# Shaping a minibinder for a Lactococcus CHAP domain

A loop leucine is the landmark of this site on the target, a CHAP domain-containing protein from Lactococcus. The starting design, a helical minibinder of 65 residues, gathers aromatic side chains around it.

Target sequence: MISQLANQWYAYFNGSGSSGGDIKLLNDVLGKKVGTGQCYALSDYYVNSISGFHLQGLCAFNIGSDNFSAFTSHGWKVIMKPKSSDLVAGAVVNWEFGAVAGLVSKNPYGHTGVIGSVKGNNFTTYEQNVGGVQIVQKMNRTWDSSITSIAIPPQGDKK

Starting binder sequence: MSEEERIREAAEILAREIREKGLEELFAEHGFLTPEEAVRKYGPSYFDRYPRQRRVFEEALELLR

In silico complex, binder last:
Amino acid sequence: MISQLANQWYAYFNGSGSSGGDIKLLNDVLGKKVGTGQCYALSDYYVNSISGFHLQGLCAFNIGSDNFSAFTSHGWKVIMKPKSSDLVAGAVVNWEFGAVAGLVSKNPYGHTGVIGSVKGNNFTTYEQNVGGVQIVQKMNRTWDSSITSIAIPPQGDKK
Amino acid sequence: MSEEERIREAAEILAREIREKGLEELFAEHGFLTPEEAVRKYGPSYFDRYPRQRRVFEEALELLR
Repeated sequence: MISQLANQWYAYFNGSGSSGGDIKLLNDVLGKKVGTGQCYALSDYYVNSISGFHLQGLCAFNIGSDNFSAFTSHGWKVIMKPKSSDLVAGAVVNWEFGAVAGLVSKNPYGHTGVIGSVKGNNFTTYEQNVGGVQIVQKMNRTWDSSITSIAIPPQGDKK
Repeated sequence: MSEEERIREAAEILAREIREKGLEELFAEHGFLTPEEAVRKYGPSYFDRYPRQRRVFEEALELLR
């Protein structure tokens, strides 16, 4: 009922409505270990695949600010402390450690993933290392103020 | 759980992981700069922008003494 039904349910509601980014990259690695198996490795894989640079910085929760110049110079839009209405499919999403709702790993580094679909305050993600499970999984999340930033990929096709 | 308890719990996890793997190896496995490298790259005020994260790291270091 929980993860499989929820994933099926989100796919039904959110269909193929995404813009920007490249969700196919994420579907291709679903259920697989990307890089080190850490959450940061998945978001880095995604960013590198789209734009050719690597994320760098201290912790997952700081991705937006630590990589602001790299993102913007490659056509990404970074929104710090986004509202629920700012969330968009294909964006890298980053959370603070110990978030209030809808999360989190207990790890001290915060968390990161990529938004798959959005409906109201609810959204799906591709994430890695959720609960220490080092494969890419789809998750169901609800917006809250623990989201530190999103990075929205440049518009246009990726090949 | 209160914010203080969350900071304490995060610091305890971080200290344990540093003790088990060493700081450099731990941060490299995550793909992170170390705190020292982050300060060198982003400047000495880096952690002033992240006071809760600063507290987690400071409390972890206290636990490692």

Every complex here is modelled, and every outcome is predicted rather than measured. Each trial modifies the baseline, meaning the best design so far. Residues belong to the binder unless marked as the target's.

## Trial 1

Problem: Does F57→M render the binder less effective at binding the target?

Solution: Yes, it is predicted to be less effective. In helix 4, F57 rests against target L58 and C59. With methionine, no reliable pose emerges, suggesting that a flexible chain cannot replace the ring's broad surface. F57 stays.

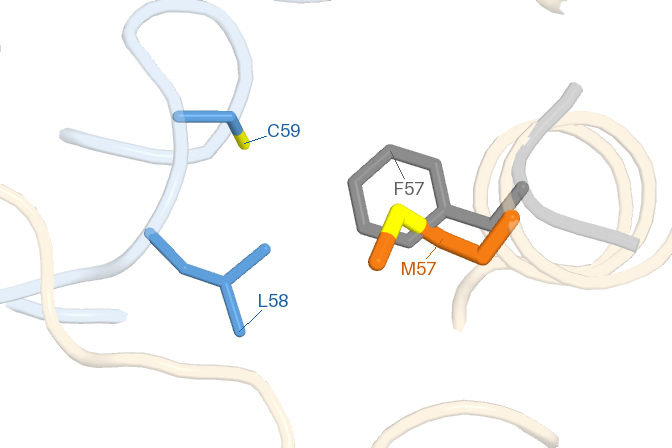
F57→M, with the old side chain in gray, the new one in orange, and target L58 and C59 in blue. Only one of the repeated predictions is pictured each time, with dashes for its possible hydrogen bonds; the text goes by what most predictions agree on, which may be fewer bonds.

## Trial 2

Problem: Comment on whether I13→T + Y42→F favours or disfavours binding to the target.

Solution: The pair strongly favours predicted binding. In helix 1, T13 keeps isoleucine's contacts with target K106 and P108 and adds a hydrogen bond to that lysine's backbone. In helix 3, F42 gives up tyrosine's hydrogen bond to the backbone of target D66, but still touches that residue and now meets target G57. Neither substitution can be credited alone, and both enter the baseline.

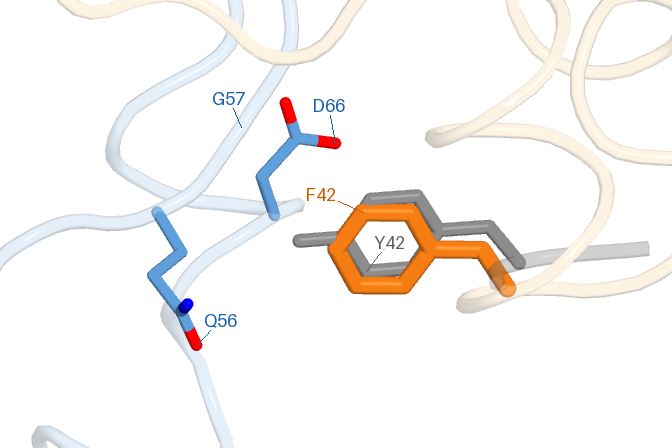
Y42→F beside target Q56, G57 and D66.

## Trial 3

Problem: How would you describe the impact of F32→N on binding?

Solution: Strongly negative, the prediction says. Loop residue F32 lies against target Y40, C59 and Y109. Small, polar asparagine probably cannot cover this largely hydrophobic patch, and the variant finds no dependable placement. F32 is retained.

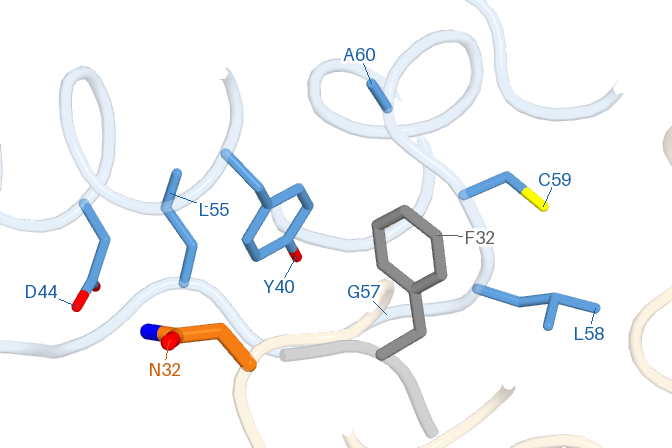
F32→N, laid onto the earlier design's pose, near target Y40, L58 and C59.

## Trial 4

Problem: Tell me whether Q53→M affects how the binder binds the target.

Solution: It seems to: predicted binding improves. In helix 4, Q53 touches target L58 and F61 and hydrogen-bonds to target N62. Methionine keeps only the nonpolar contacts, which probably suit it better than they suit an amide. Elsewhere, F32 gains contact with target L58, while Y50 loses its hydrogen bond to target S65. M53 is carried forward.

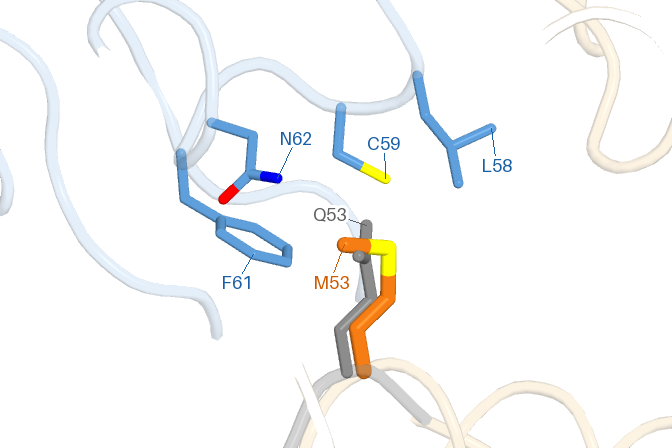
Q53→M among target L58, C59, F61 and N62.

## Trial 5

Problem: How does V56→F look for binding?

Solution: Poor; modelled binding deteriorates. V56 in helix 4 touches target F97, whereas phenylalanine meets target P108 instead. R52 also loses its packing against target E96 and F97, so the larger group may disturb the fit along this loop. Valine stays.

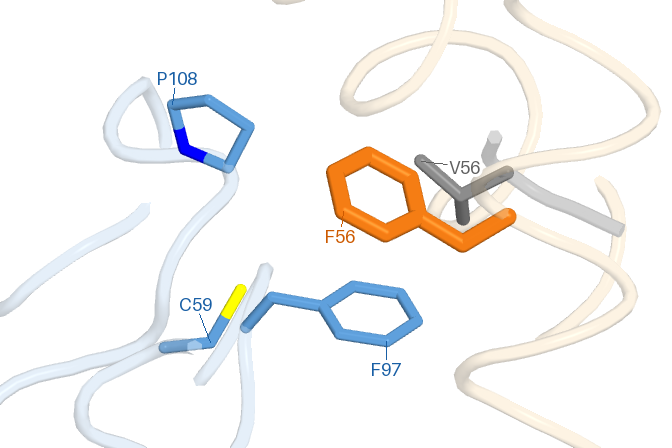
V56→F with target C59, F97 and P108.

## Trial 6

Problem: Does H30→N render the binder less effective at binding the target?

Solution: Yes, much less effective in the model. H30 in helix 2 hydrogen-bonds to target Q38 and nestles against both it and target Y109. Asparagine only grazes this area, probably lacking the ring's reach and surface. F57 also loses contact with target C59. The baseline is unchanged.

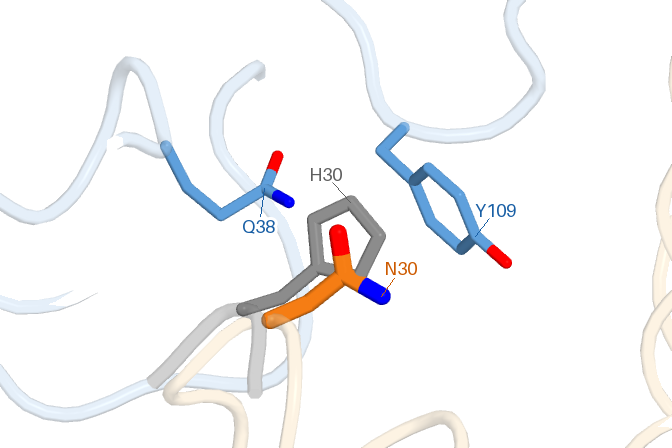
H30→N beside target Q38 and Y109.

## Trial 7

Problem: Comment on whether F27→R favours or disfavours binding to the target.

Solution: It heavily disfavours predicted binding. F27 in helix 2 spans target L58 and Y109. Arginine yields no trustworthy pose, plausibly because it puts a charge where a nonpolar ring fits. F27 remains.

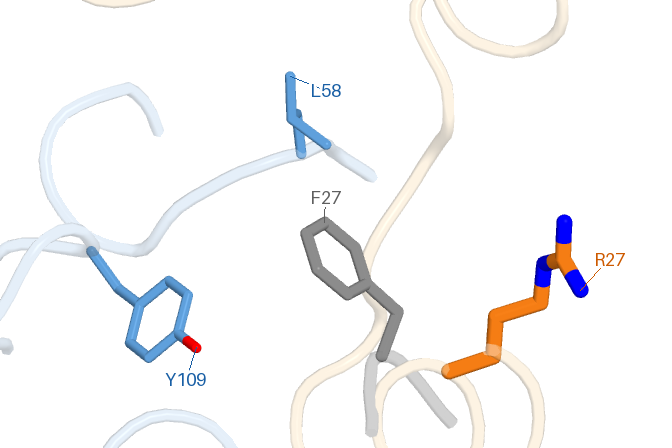
F27→R, laid onto the earlier design's pose, with target L58 and Y109.

## Trial 8

Problem: How would you describe the impact of A38→L on binding?

Solution: Very negative, by prediction. A38 in helix 3 touches target L58, and leucine reaches target G57 as well. Other contacts appear too, but F42 leaves target G57 and Y46 loses its hydrogen bond to target N62. The extra bulk may shift its neighbours out of place. Alanine is kept.

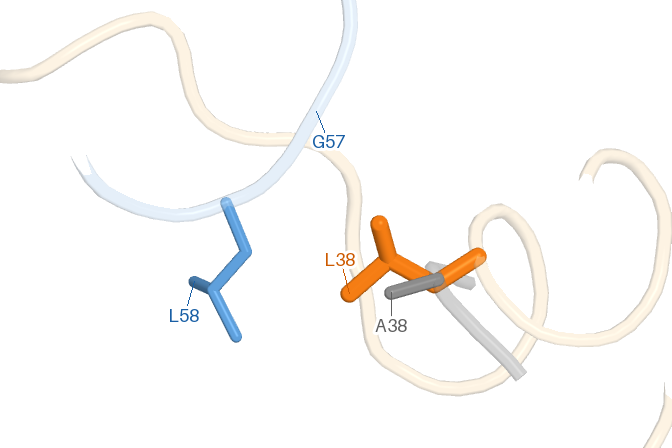
A38→L next to target G57 and L58.

## Trial 9

Problem: Tell me whether E29→D affects how the binder binds the target.

Solution: It seems to: computed binding improves. In helix 2, D29 preserves glutamate's backbone hydrogen bond to target T36 and adds a hydrogen bond to target Q38. The charge is unchanged, so the shorter chain probably positions its carboxylate better. D29 joins the baseline.

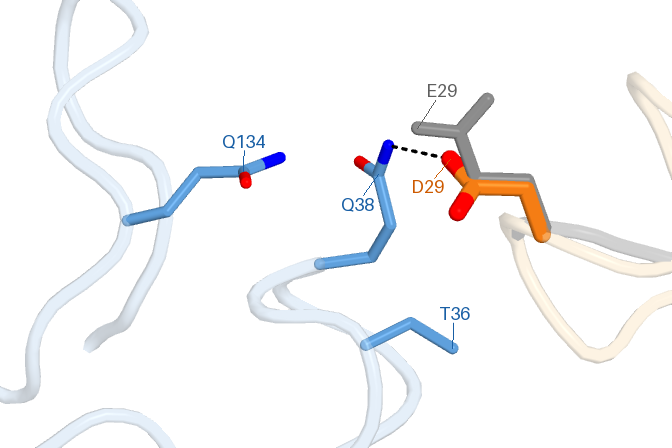
E29→D near target T36, Q38 and Q134.

## Trial 10

Problem: How does F27→I look for binding?

Solution: Very poor; predicted binding deteriorates sharply. In this baseline F27 leans on target L58, while the isoleucine variant cannot be placed with confidence. Taken with the arginine result, this suggests that the position needs the ring's size and shape as well as its hydrophobicity. F27 stays.

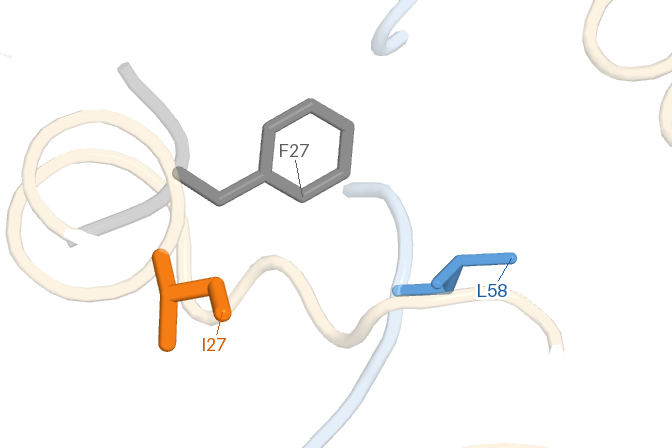
F27→I beside target L58.

## Trial 11

Problem: Does R52→P render the binder less effective at binding the target?

Solution: No, it is predicted to be more effective. P52 surrenders arginine's salt bridge with target E96 but still touches target F97. Meanwhile, R6 gains packing against target F97, and R49 gains a hydrogen bond to target S65 and a salt bridge with target D66. Y50 leaves target N62 and S65. Proline often suits the start of a helix, and here in helix 4 it may reorganise the preceding loop. P52 is adopted.

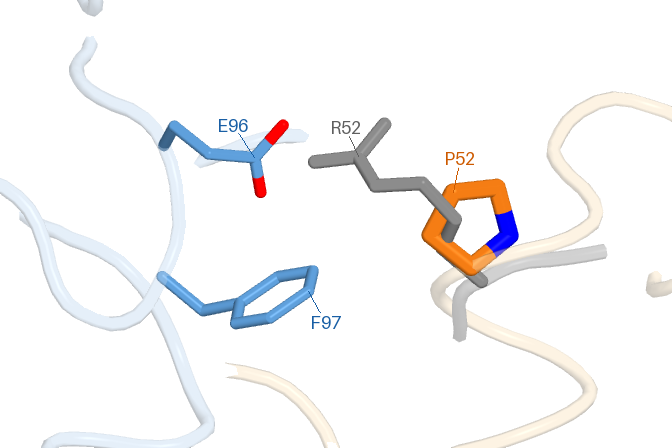
R52→P with target E96 and F97.

## Trial 12

Problem: Comment on whether R49→F favours or disfavours binding to the target.

Solution: It greatly disfavours binding in the model. Phenylalanine can reproduce neither this loop arginine's hydrogen bond to target S65 nor its salt bridge with target D66, which may explain why no convincing complex forms. R49 is retained.

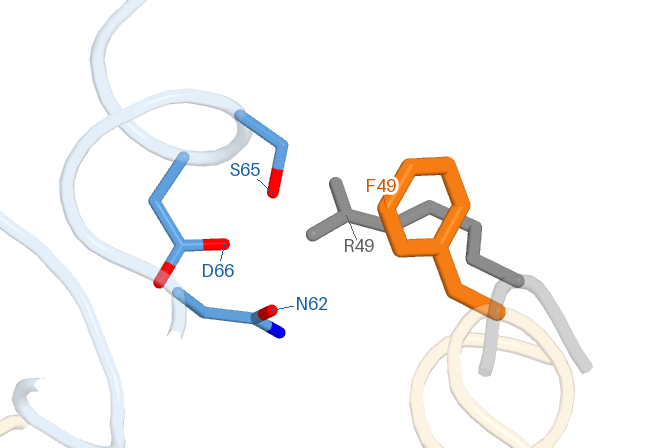
R49→F near target N62, S65 and D66.

## Trial 13

Problem: How would you describe the impact of Y46→R on binding?

Solution: The expected impact is severely negative. Loop residue Y46 lies against target L58 and D66 and hydrogen-bonds to target N62 and D66. Arginine could in principle pair with the aspartate, yet the pose becomes uncertain. The spot seems to need tyrosine's combination of ring and hydroxyl. Y46 stays.

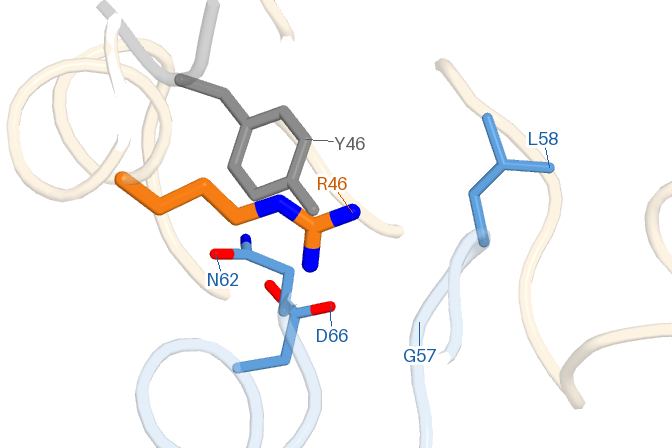
Y46→R among target G57, L58, N62 and D66.

## Trial 14

Problem: Tell me whether R6→E + F57→Y affects how the binder binds the target.

Solution: It seems to: predicted binding weakens. In helix 1, R6 touches target F97 and hydrogen-bonds to its backbone, whereas E6 brings a like charge close to target E96. Y57 keeps contact with target L58 but loses target C59, and R49 loses its bonds to target S65 and D66. Repulsion, the added hydroxyl or both could be responsible. Neither substitution is kept.

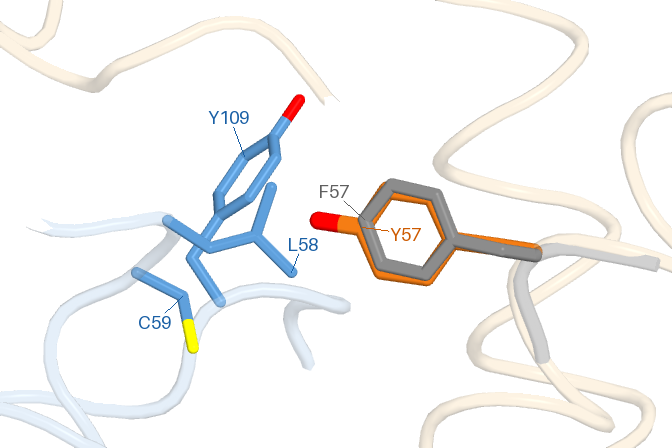
F57→Y with target L58, C59 and Y109.

## Trial 15

Problem: How does R49→Y look for binding?

Solution: Very poor; computed binding falls steeply. Arginine's links to target S65 and D66 give way to an unsettled pose. Tyrosine can hydrogen-bond but, like phenylalanine, is neutral, so arginine's charge and reach probably matter. The baseline stands.

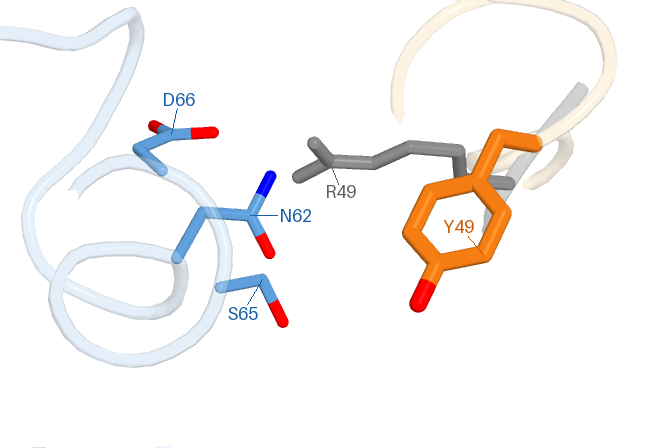
R49→Y beside target N62, S65 and D66.

## Trial 16

Problem: Does D29→M + Y50→R render the binder less effective at binding the target?

Solution: Yes, far less effective, by prediction. M29 merely brushes target T36 and Q38, where aspartate forms hydrogen bonds. In the loop, Y50 touches target F61 and hydrogen-bonds to target E96. R50 instead bonds to target S65 and D66 while R49 loses those same bonds, so the new salt bridge only replaces an existing one. Y46 also loses its bond to target N62. The two effects cannot be separated, and both substitutions are dropped.

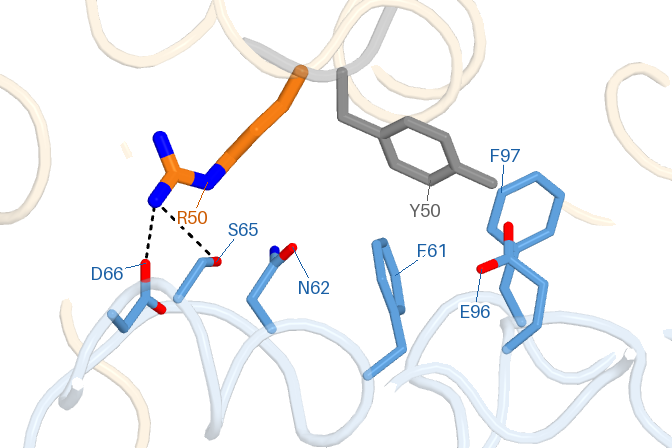
Y50→R near target F61, S65, D66 and E96.

## Trial 17

Problem: Comment on whether D29→Y favours or disfavours binding to the target.

Solution: It strongly disfavours predicted binding. Tyrosine hydrogen-bonds to target Q38 and Q134, but the backbone bond to target T36 disappears, and F32, A38 and M53 all lose contact with target L58. Accommodating the ring may pull the binder off that leucine. D29 is kept.

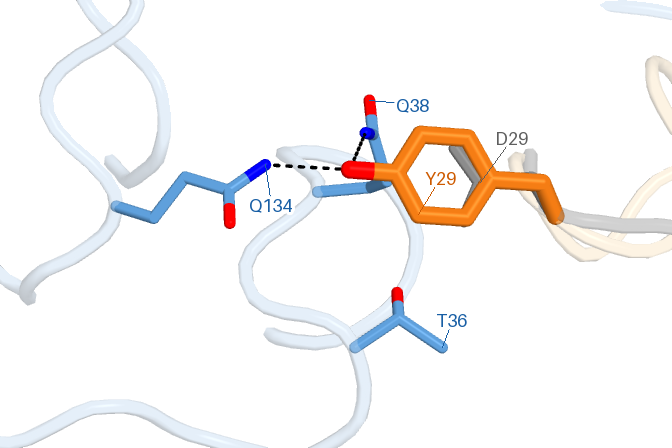
D29→Y with target T36, Q38 and Q134.

## What this target wants from a binder

The best design carries I13→T + E29→D + Y42→F + R52→P + Q53→M and is predicted to bind far better than the starting one.

Final binder sequence: MSEEERIREAAETLAREIREKGLEELFADHGFLTPEEAVRKFGPSYFDRYPPMRRVFEEALELLR

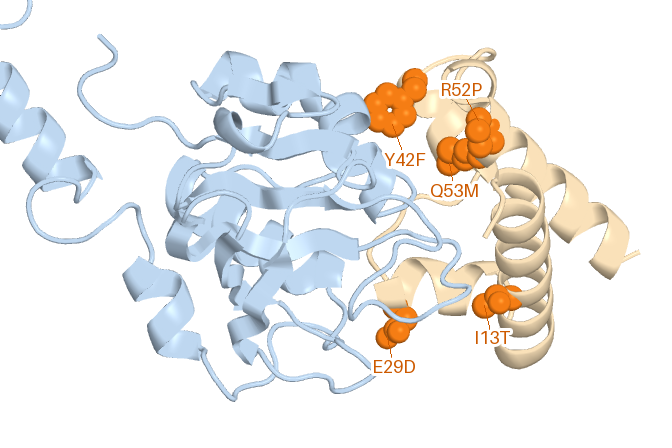
The whole final complex, with the target in pale blue, the binder in pale orange and the side chains that differ from the start as orange spheres.

The predictions favour a closely fitted nonpolar cluster around target L58: phenylalanine at binder positions 27, 32 and 57, methionine at 53 and a small alanine at 38. Beside target F97, they favour compact valine at 56 and proline at 52.

Around that cluster, they prefer precisely placed polar groups: D29 and H30 facing target Q38, Y46 reaching target N62 and D66, and positively charged R49 engaging target S65 and D66. T13 and F42 are supported only as a pair.

The modelled results argue against removing the rings at 27, 30, 32, 46 and 57, adding bulk at 29, 38 or 56, and putting a neutral aromatic at 49. A negative charge near target E96 is suspect, though untested alone. Judge any new contact by what it displaces elsewhere.